The target was a sensor histidine kinase from Duncaniella.

Target sequence: MLLPPRFNGLSLTQFIAAYAQKSEGFVSYQPSAGAIDIDPEKSINLYRIIQEWTGNLRHHSTATCATVSLAESEGEITLDITDNGAPFDPSAVTSGGLGLENLNRRVKALQGTLNFFEKNGTNHISVKFFK

Starting minibinder sequence: EPEIERVSINEDYYFEYEVTDEPETTVEGNVYSLEDLDPDPEPVEIITITVERTEDYRLLTLTLNGIDYNIIVPLN

All structures and binding outcomes described here were predicted by computation, and none was measured in an experiment.

## Round 1: Ile67Tyr/Tyr69Gln/Ile71Met/Leu75Glu

The starting design served as the first template and received four replacements together. Binder Ile67 had rested against target Phe117 and Lys119, Tyr69 against target Phe117, and Ile71 against target Asn115, while the Leu75 backbone hydrogen-bonded to target Lys108.

The combination was predicted to weaken binding greatly. The variant could not be placed reliably on the target, and no single replacement could be blamed.

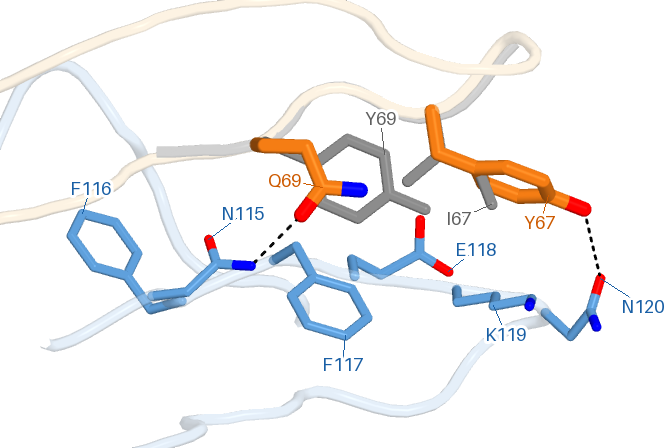
Binder Ile67Tyr/Tyr69Gln, with old side chains in gray, new ones in orange, and target residues including Asn115, Phe117 and Lys119 in blue. Here and below, any dashes link polar atoms that lie close in one sampled model; some don't hold up in repeat predictions, and the text doesn't count them.

## Round 2: Ile71Glu

Binder Ile71, which lay against target Asn115 from the binder's sixth strand, became glutamate. By the model, this variant was far less likely to bind. No dependable complex emerged, perhaps because a charged, flexible side chain was a poor substitute for a nonpolar one that favors strands.

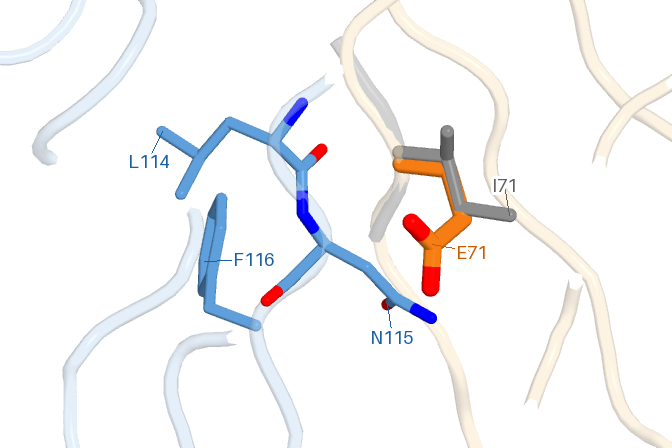
Ile71Glu overlaid on the template's pose, with target Leu114, Asn115 and Phe116.

## Round 3: Asn70Leu

Leucine replaced binder Asn70, which had touched target Pro90 and Phe116 and hydrogen-bonded to the Phe116 backbone through both its backbone and its side chain.

A much weaker binder was expected, and its position on the target was uncertain. Leucine cannot make the side-chain hydrogen bond and apparently offered too little in exchange.

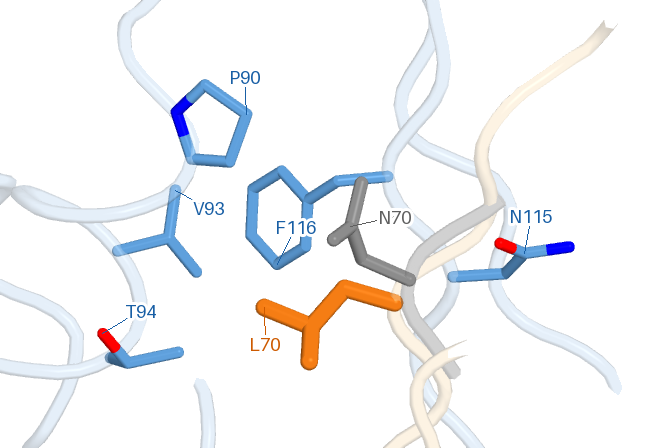
Asn70Leu beside target Pro90, Val93 and Phe116.

## Round 4: Ile71Thr

Binder Ile71, the neighbor of target Asn115, was changed to threonine. The replacement was predicted to be harmful, though less so than glutamate.

Thr71 hydrogen-bonded to Asn115 instead of packing against it. Keeping isoleucine's branched shape may have limited the damage, but the new bond seemingly did not repay the lost packing.

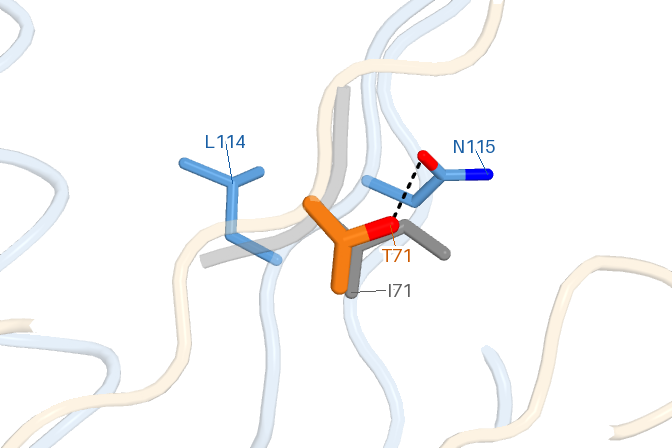
Ile71Thr with target Leu114 and Asn115.

## Round 5: Tyr69Asn

Binder Tyr69, which leaned on target Phe117, gave way to asparagine. This was predicted to strengthen binding, and the variant became the template.

Asn69 touched target Asn115 and hydrogen-bonded to it. New hydrogen bonds also joined binder Ser8 to target Glu76 and the binder's Asn70 backbone to Asn115. Meanwhile, binder Ile9 lost its backbone bond to Asn115, and binder Asn70 and Ile72 stopped packing against target Phe116. The rearranged polar contacts probably outweighed those losses.

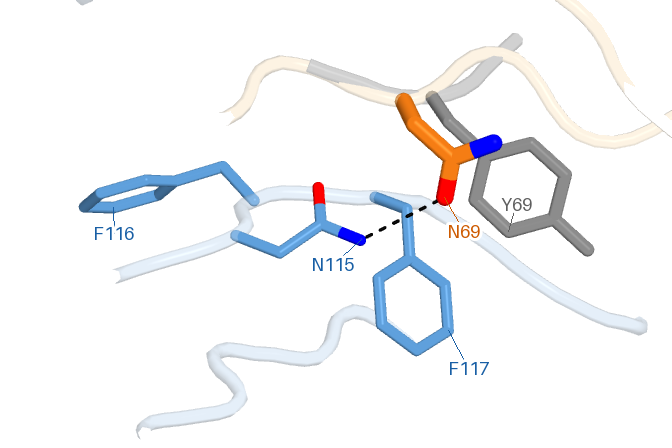
Tyr69Asn near target Asn115, Phe116 and Phe117.

## Round 6: Glu11Asp/Glu52Pro/Asn69Leu/Leu75Val

Of the binder residues replaced here, Glu11 had no lasting target contact and Glu52 only grazed target Thr94. Asn69 was bonded to target Asn115, and the Leu75 backbone to target Lys108.

The model rated this variant far less likely to bind and found no convincing placement for it. Leucine would forfeit the Asn69 hydrogen bond, and proline could disrupt the binder's fourth strand, but neither effect was isolated.

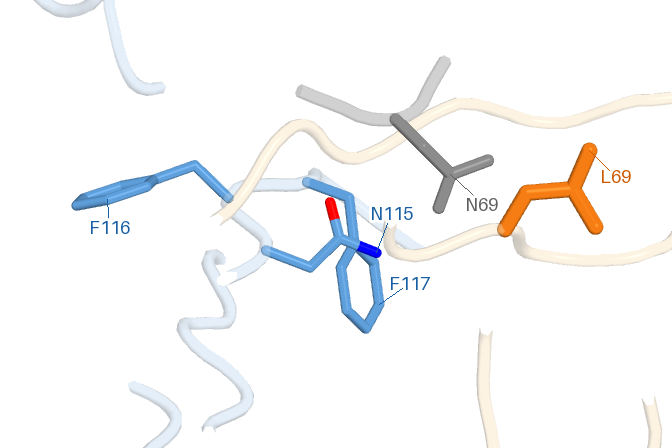
Asn69Leu overlaid on the template's pose, with target Asn115, Phe116 and Phe117.

## Round 7: Ile72Thr

Threonine took the place of binder Ile72, which sat among target Val93, Asn104 and Leu114 and paired with the Leu114 backbone. Predicted binding weakened sharply, leaving no trustworthy complex. A smaller side chain bearing a hydroxyl probably suited this largely nonpolar patch poorly.

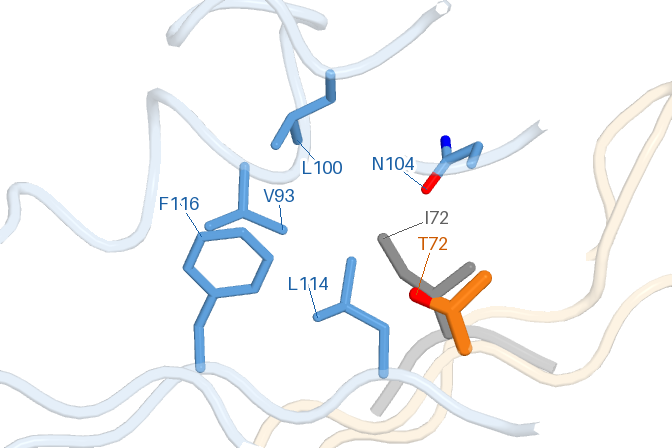
Ile72Thr overlaid on the template's pose, among target Val93, Leu100, Asn104 and Leu114.

## Round 8: Pro74Asn

Binder Pro74, nestled against Val107 and Lys108 on a target helix, became asparagine. This was predicted to be very harmful, and the binding arrangement was unresolved. Proline's rigid, nonpolar ring may have both fitted the helix surface and steadied the end of the binder strand.

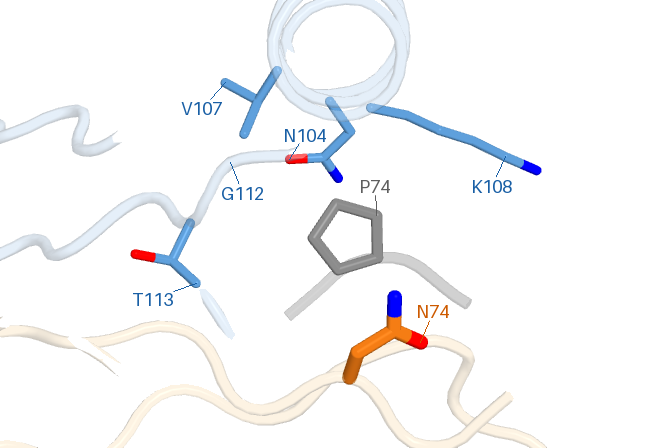
Pro74Asn overlaid on the template's pose, near target Asn104, Val107 and Lys108.

## Round 9: Ile67Tyr

This round exchanged only binder Ile67, which contacted target Phe117 and Lys119, for tyrosine. The result was expected to be a much weaker binder. Tyr67 still reached Lys119 but lost Phe117, suggesting that the long, flat ring could not settle where compact isoleucine had.

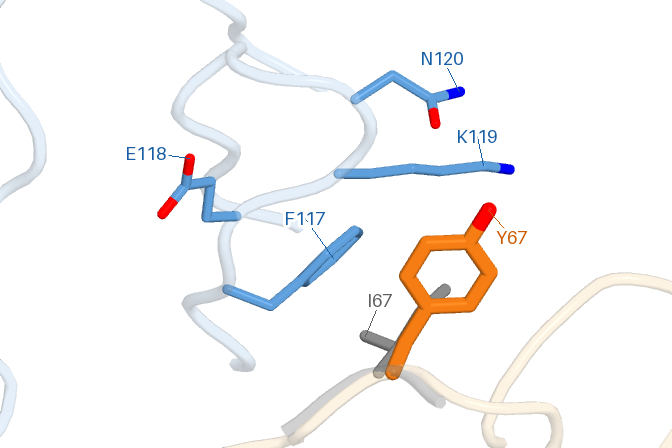
Ile67Tyr beside target Phe117, Glu118 and Lys119.

## Round 10: Ile67Arg

Arginine was next to replace binder Ile67 against target Phe117 and Lys119. It was predicted to weaken binding substantially, so isoleucine stayed.

Arg67 kept the Phe117 contact but brought its positive charge close to that of Lys119, a likely source of repulsion. Elsewhere, binder Asn70 regained its packing with target Phe116, while binder Val73 lost touch with target Thr113.

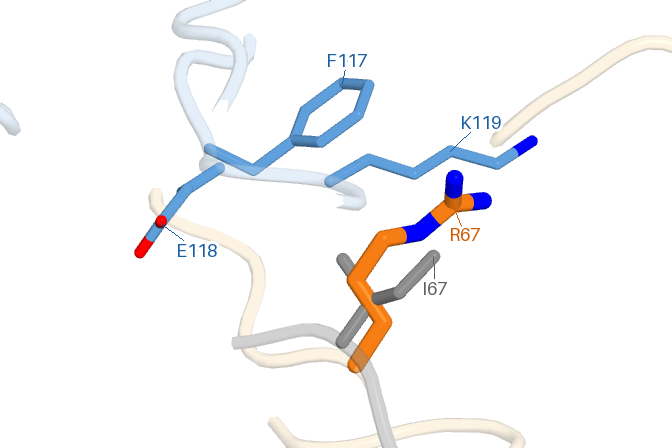
Ile67Arg with target Phe117, Glu118 and Lys119.

## Round 11: Asn10Asp

Asn10, a binder loop residue that only brushed target Lys128, became aspartate. By the model, this design was more likely to bind, and it became the template.

Asp10 remained at the fringe of Lys128. Attraction between their opposite charges is plausible, but the contacts themselves did not explain the gain.

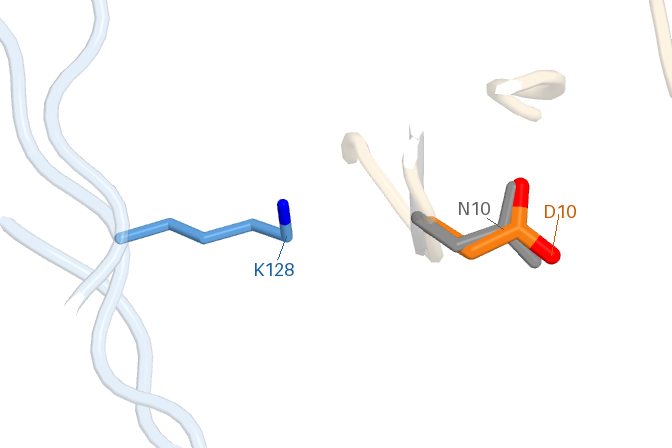
Asn10Asp and target Lys128.

## Round 12: Leu37Lys/Asp56Lys/Asn69His/Asn70Phe

Binder loop residues Leu37 and Asp56 had no consistent partners on the target. Binder Asn69 and the Asn70 backbone hydrogen-bonded to target Asn115, and Asn70 also bonded to the backbone of target Phe116. Replacing all four was predicted to be helpful, and the set was carried forward.

Lys37 formed a salt bridge with target Glu74, and the Lys56 backbone hydrogen-bonded to target Asn104. His69 kept the Asn115 interactions while also reaching target Phe117. Phe70 preserved the backbone pairing and lay against target Phe88, Pro90 and Phe116. Its aromatic ring may have compensated for the lost side-chain hydrogen bond as leucine had not, although the credit belongs to the whole set.

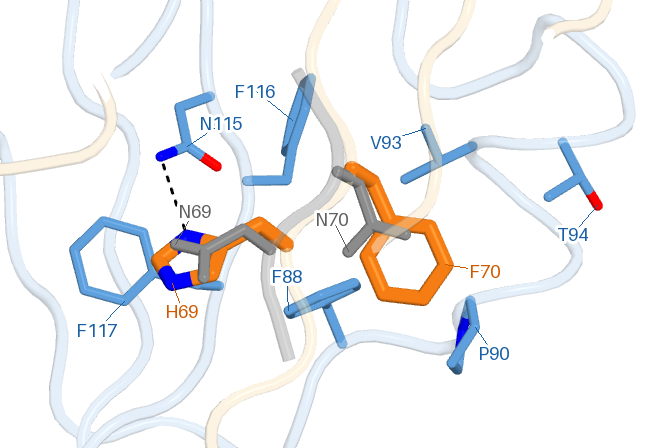
Asn69His/Asn70Phe with target Phe88, Pro90, Asn115, Phe116 and Phe117.

## Round 13: Ile72Val

Binder Ile72, now touching target Leu100, Asn104 and Leu114, was shortened to valine. A weaker binder was expected. Val72 retained the backbone bond to Leu114 but lost the side-chain packing. Together with the threonine result, this suggested that the position needed reach as well as nonpolar character.

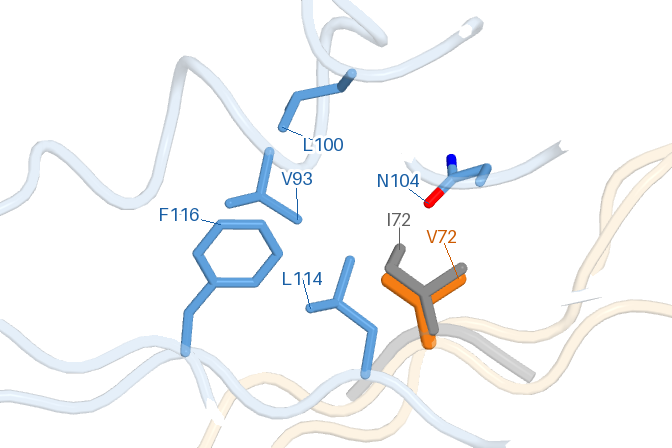
Ile72Val among target Leu100, Asn104 and Leu114.

## Round 14: Lys56Leu/Ile67Met/Asp68Tyr/Pro74Arg

Before these replacements, the binder's Lys56 backbone bonded to target Asn104, and Ile67 lay against target Phe117 and Lys119. Binder Asp68 skimmed target Phe116, Phe117 and Glu118, while Pro74 met target Asn104, Val107 and Lys108.

The set was predicted to be very harmful and gave no reliable complex. Losing the proline ring and putting arginine near target Lys108 may have contributed, but the other replacements could also have mattered.

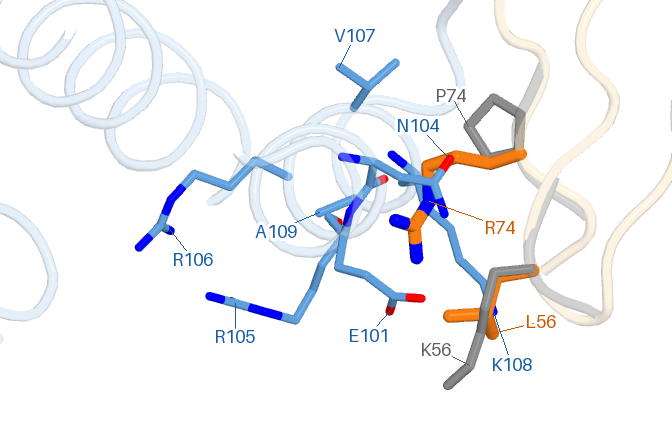
Lys56Leu/Pro74Arg overlaid on the template's pose, with target Glu101, Asn104, Val107 and Lys108.

## Round 15: Asp68Tyr

Tyrosine alone replaced binder Asp68, at the margin of target Phe116, Phe117 and Glu118. The replacement was predicted to be harmless but brought no clear gain, so the template was kept.

Tyr68 stayed just as peripheral, while binder Phe70 traded packing with target Phe116 for Val93. This tyrosine by itself was therefore unlikely to explain the previous round.

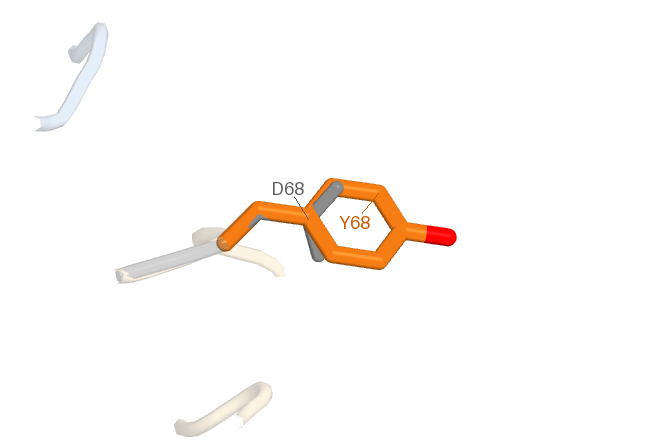
Asp68Tyr, with no target residue close enough to be drawn.

## Round 16: Asp68Asn

Binder Asp68, still in glancing contact with target Phe116, Phe117 and Glu118, became asparagine. This was predicted to strengthen binding, and the replacement was kept.

The contacts were unchanged and offered no explanation. Removing a negative charge near target Glu118 might have helped, but tyrosine had also removed it without benefit.

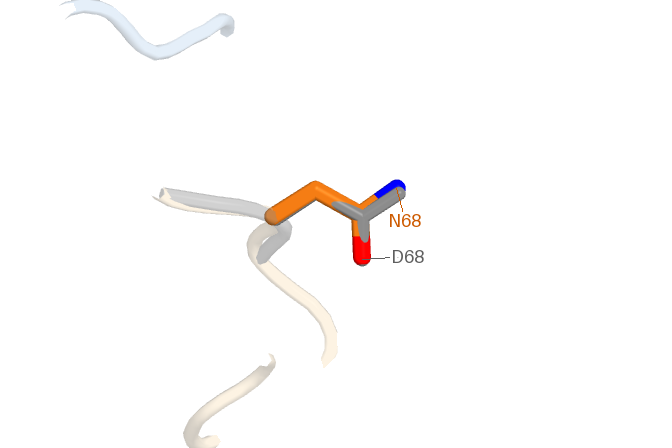
Asp68Asn, with no target residue near enough to appear.

## The resulting design

The round 16 design was the best overall and was expected to be a far stronger binder than the start. It carried Asn10Asp/Leu37Lys/Asp56Lys/Asp68Asn/Tyr69His/Asn70Phe, and its interface was modelled with confidence.

Final sequence: EPEIERVSIDEDYYFEYEVTDEPETTVEGNVYSLEDKDPDPEPVEIITITVERTEKYRLLTLTLNGINHFIIVPLN

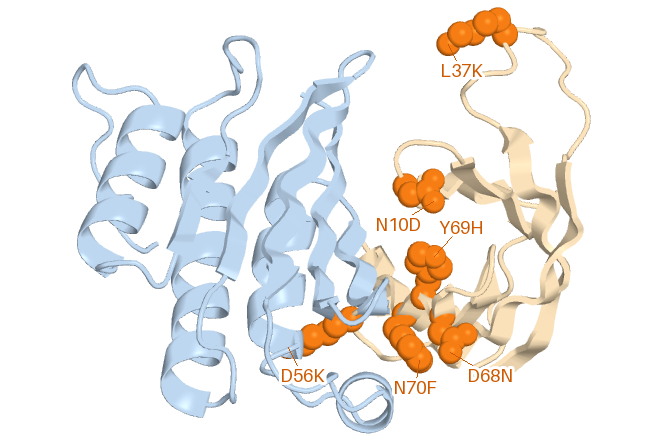
The whole final complex, with the target in pale blue, the binder in pale orange and side chains that differ from the start as orange spheres.

## What this target wants

The predictions favored a binder strand paired with the target backbone, joining binder positions 70 and 72 to target Phe116 and Leu114. Along that strand they preferred closely fitting nonpolar side chains: isoleucine at 67, 71 and 72, and proline at 74. The best combination also had histidine at 69, which hydrogen-bonded to target Asn115 while touching Phe117, and phenylalanine at 70 against target Phe88, Pro90, Thr94 and Phe116.

Around this core, the predictions favored asparagine at binder position 68 and complementary charges. Binder Asp10 sat near target Lys128, and binder Lys37 and Lys56, introduced only as part of a set, ended in salt bridges with target Glu74 and Glu101, respectively.

The models argued against tyrosine or arginine at binder position 67, leucine at 70, polar replacements at 71 or 74, and smaller side chains at 72.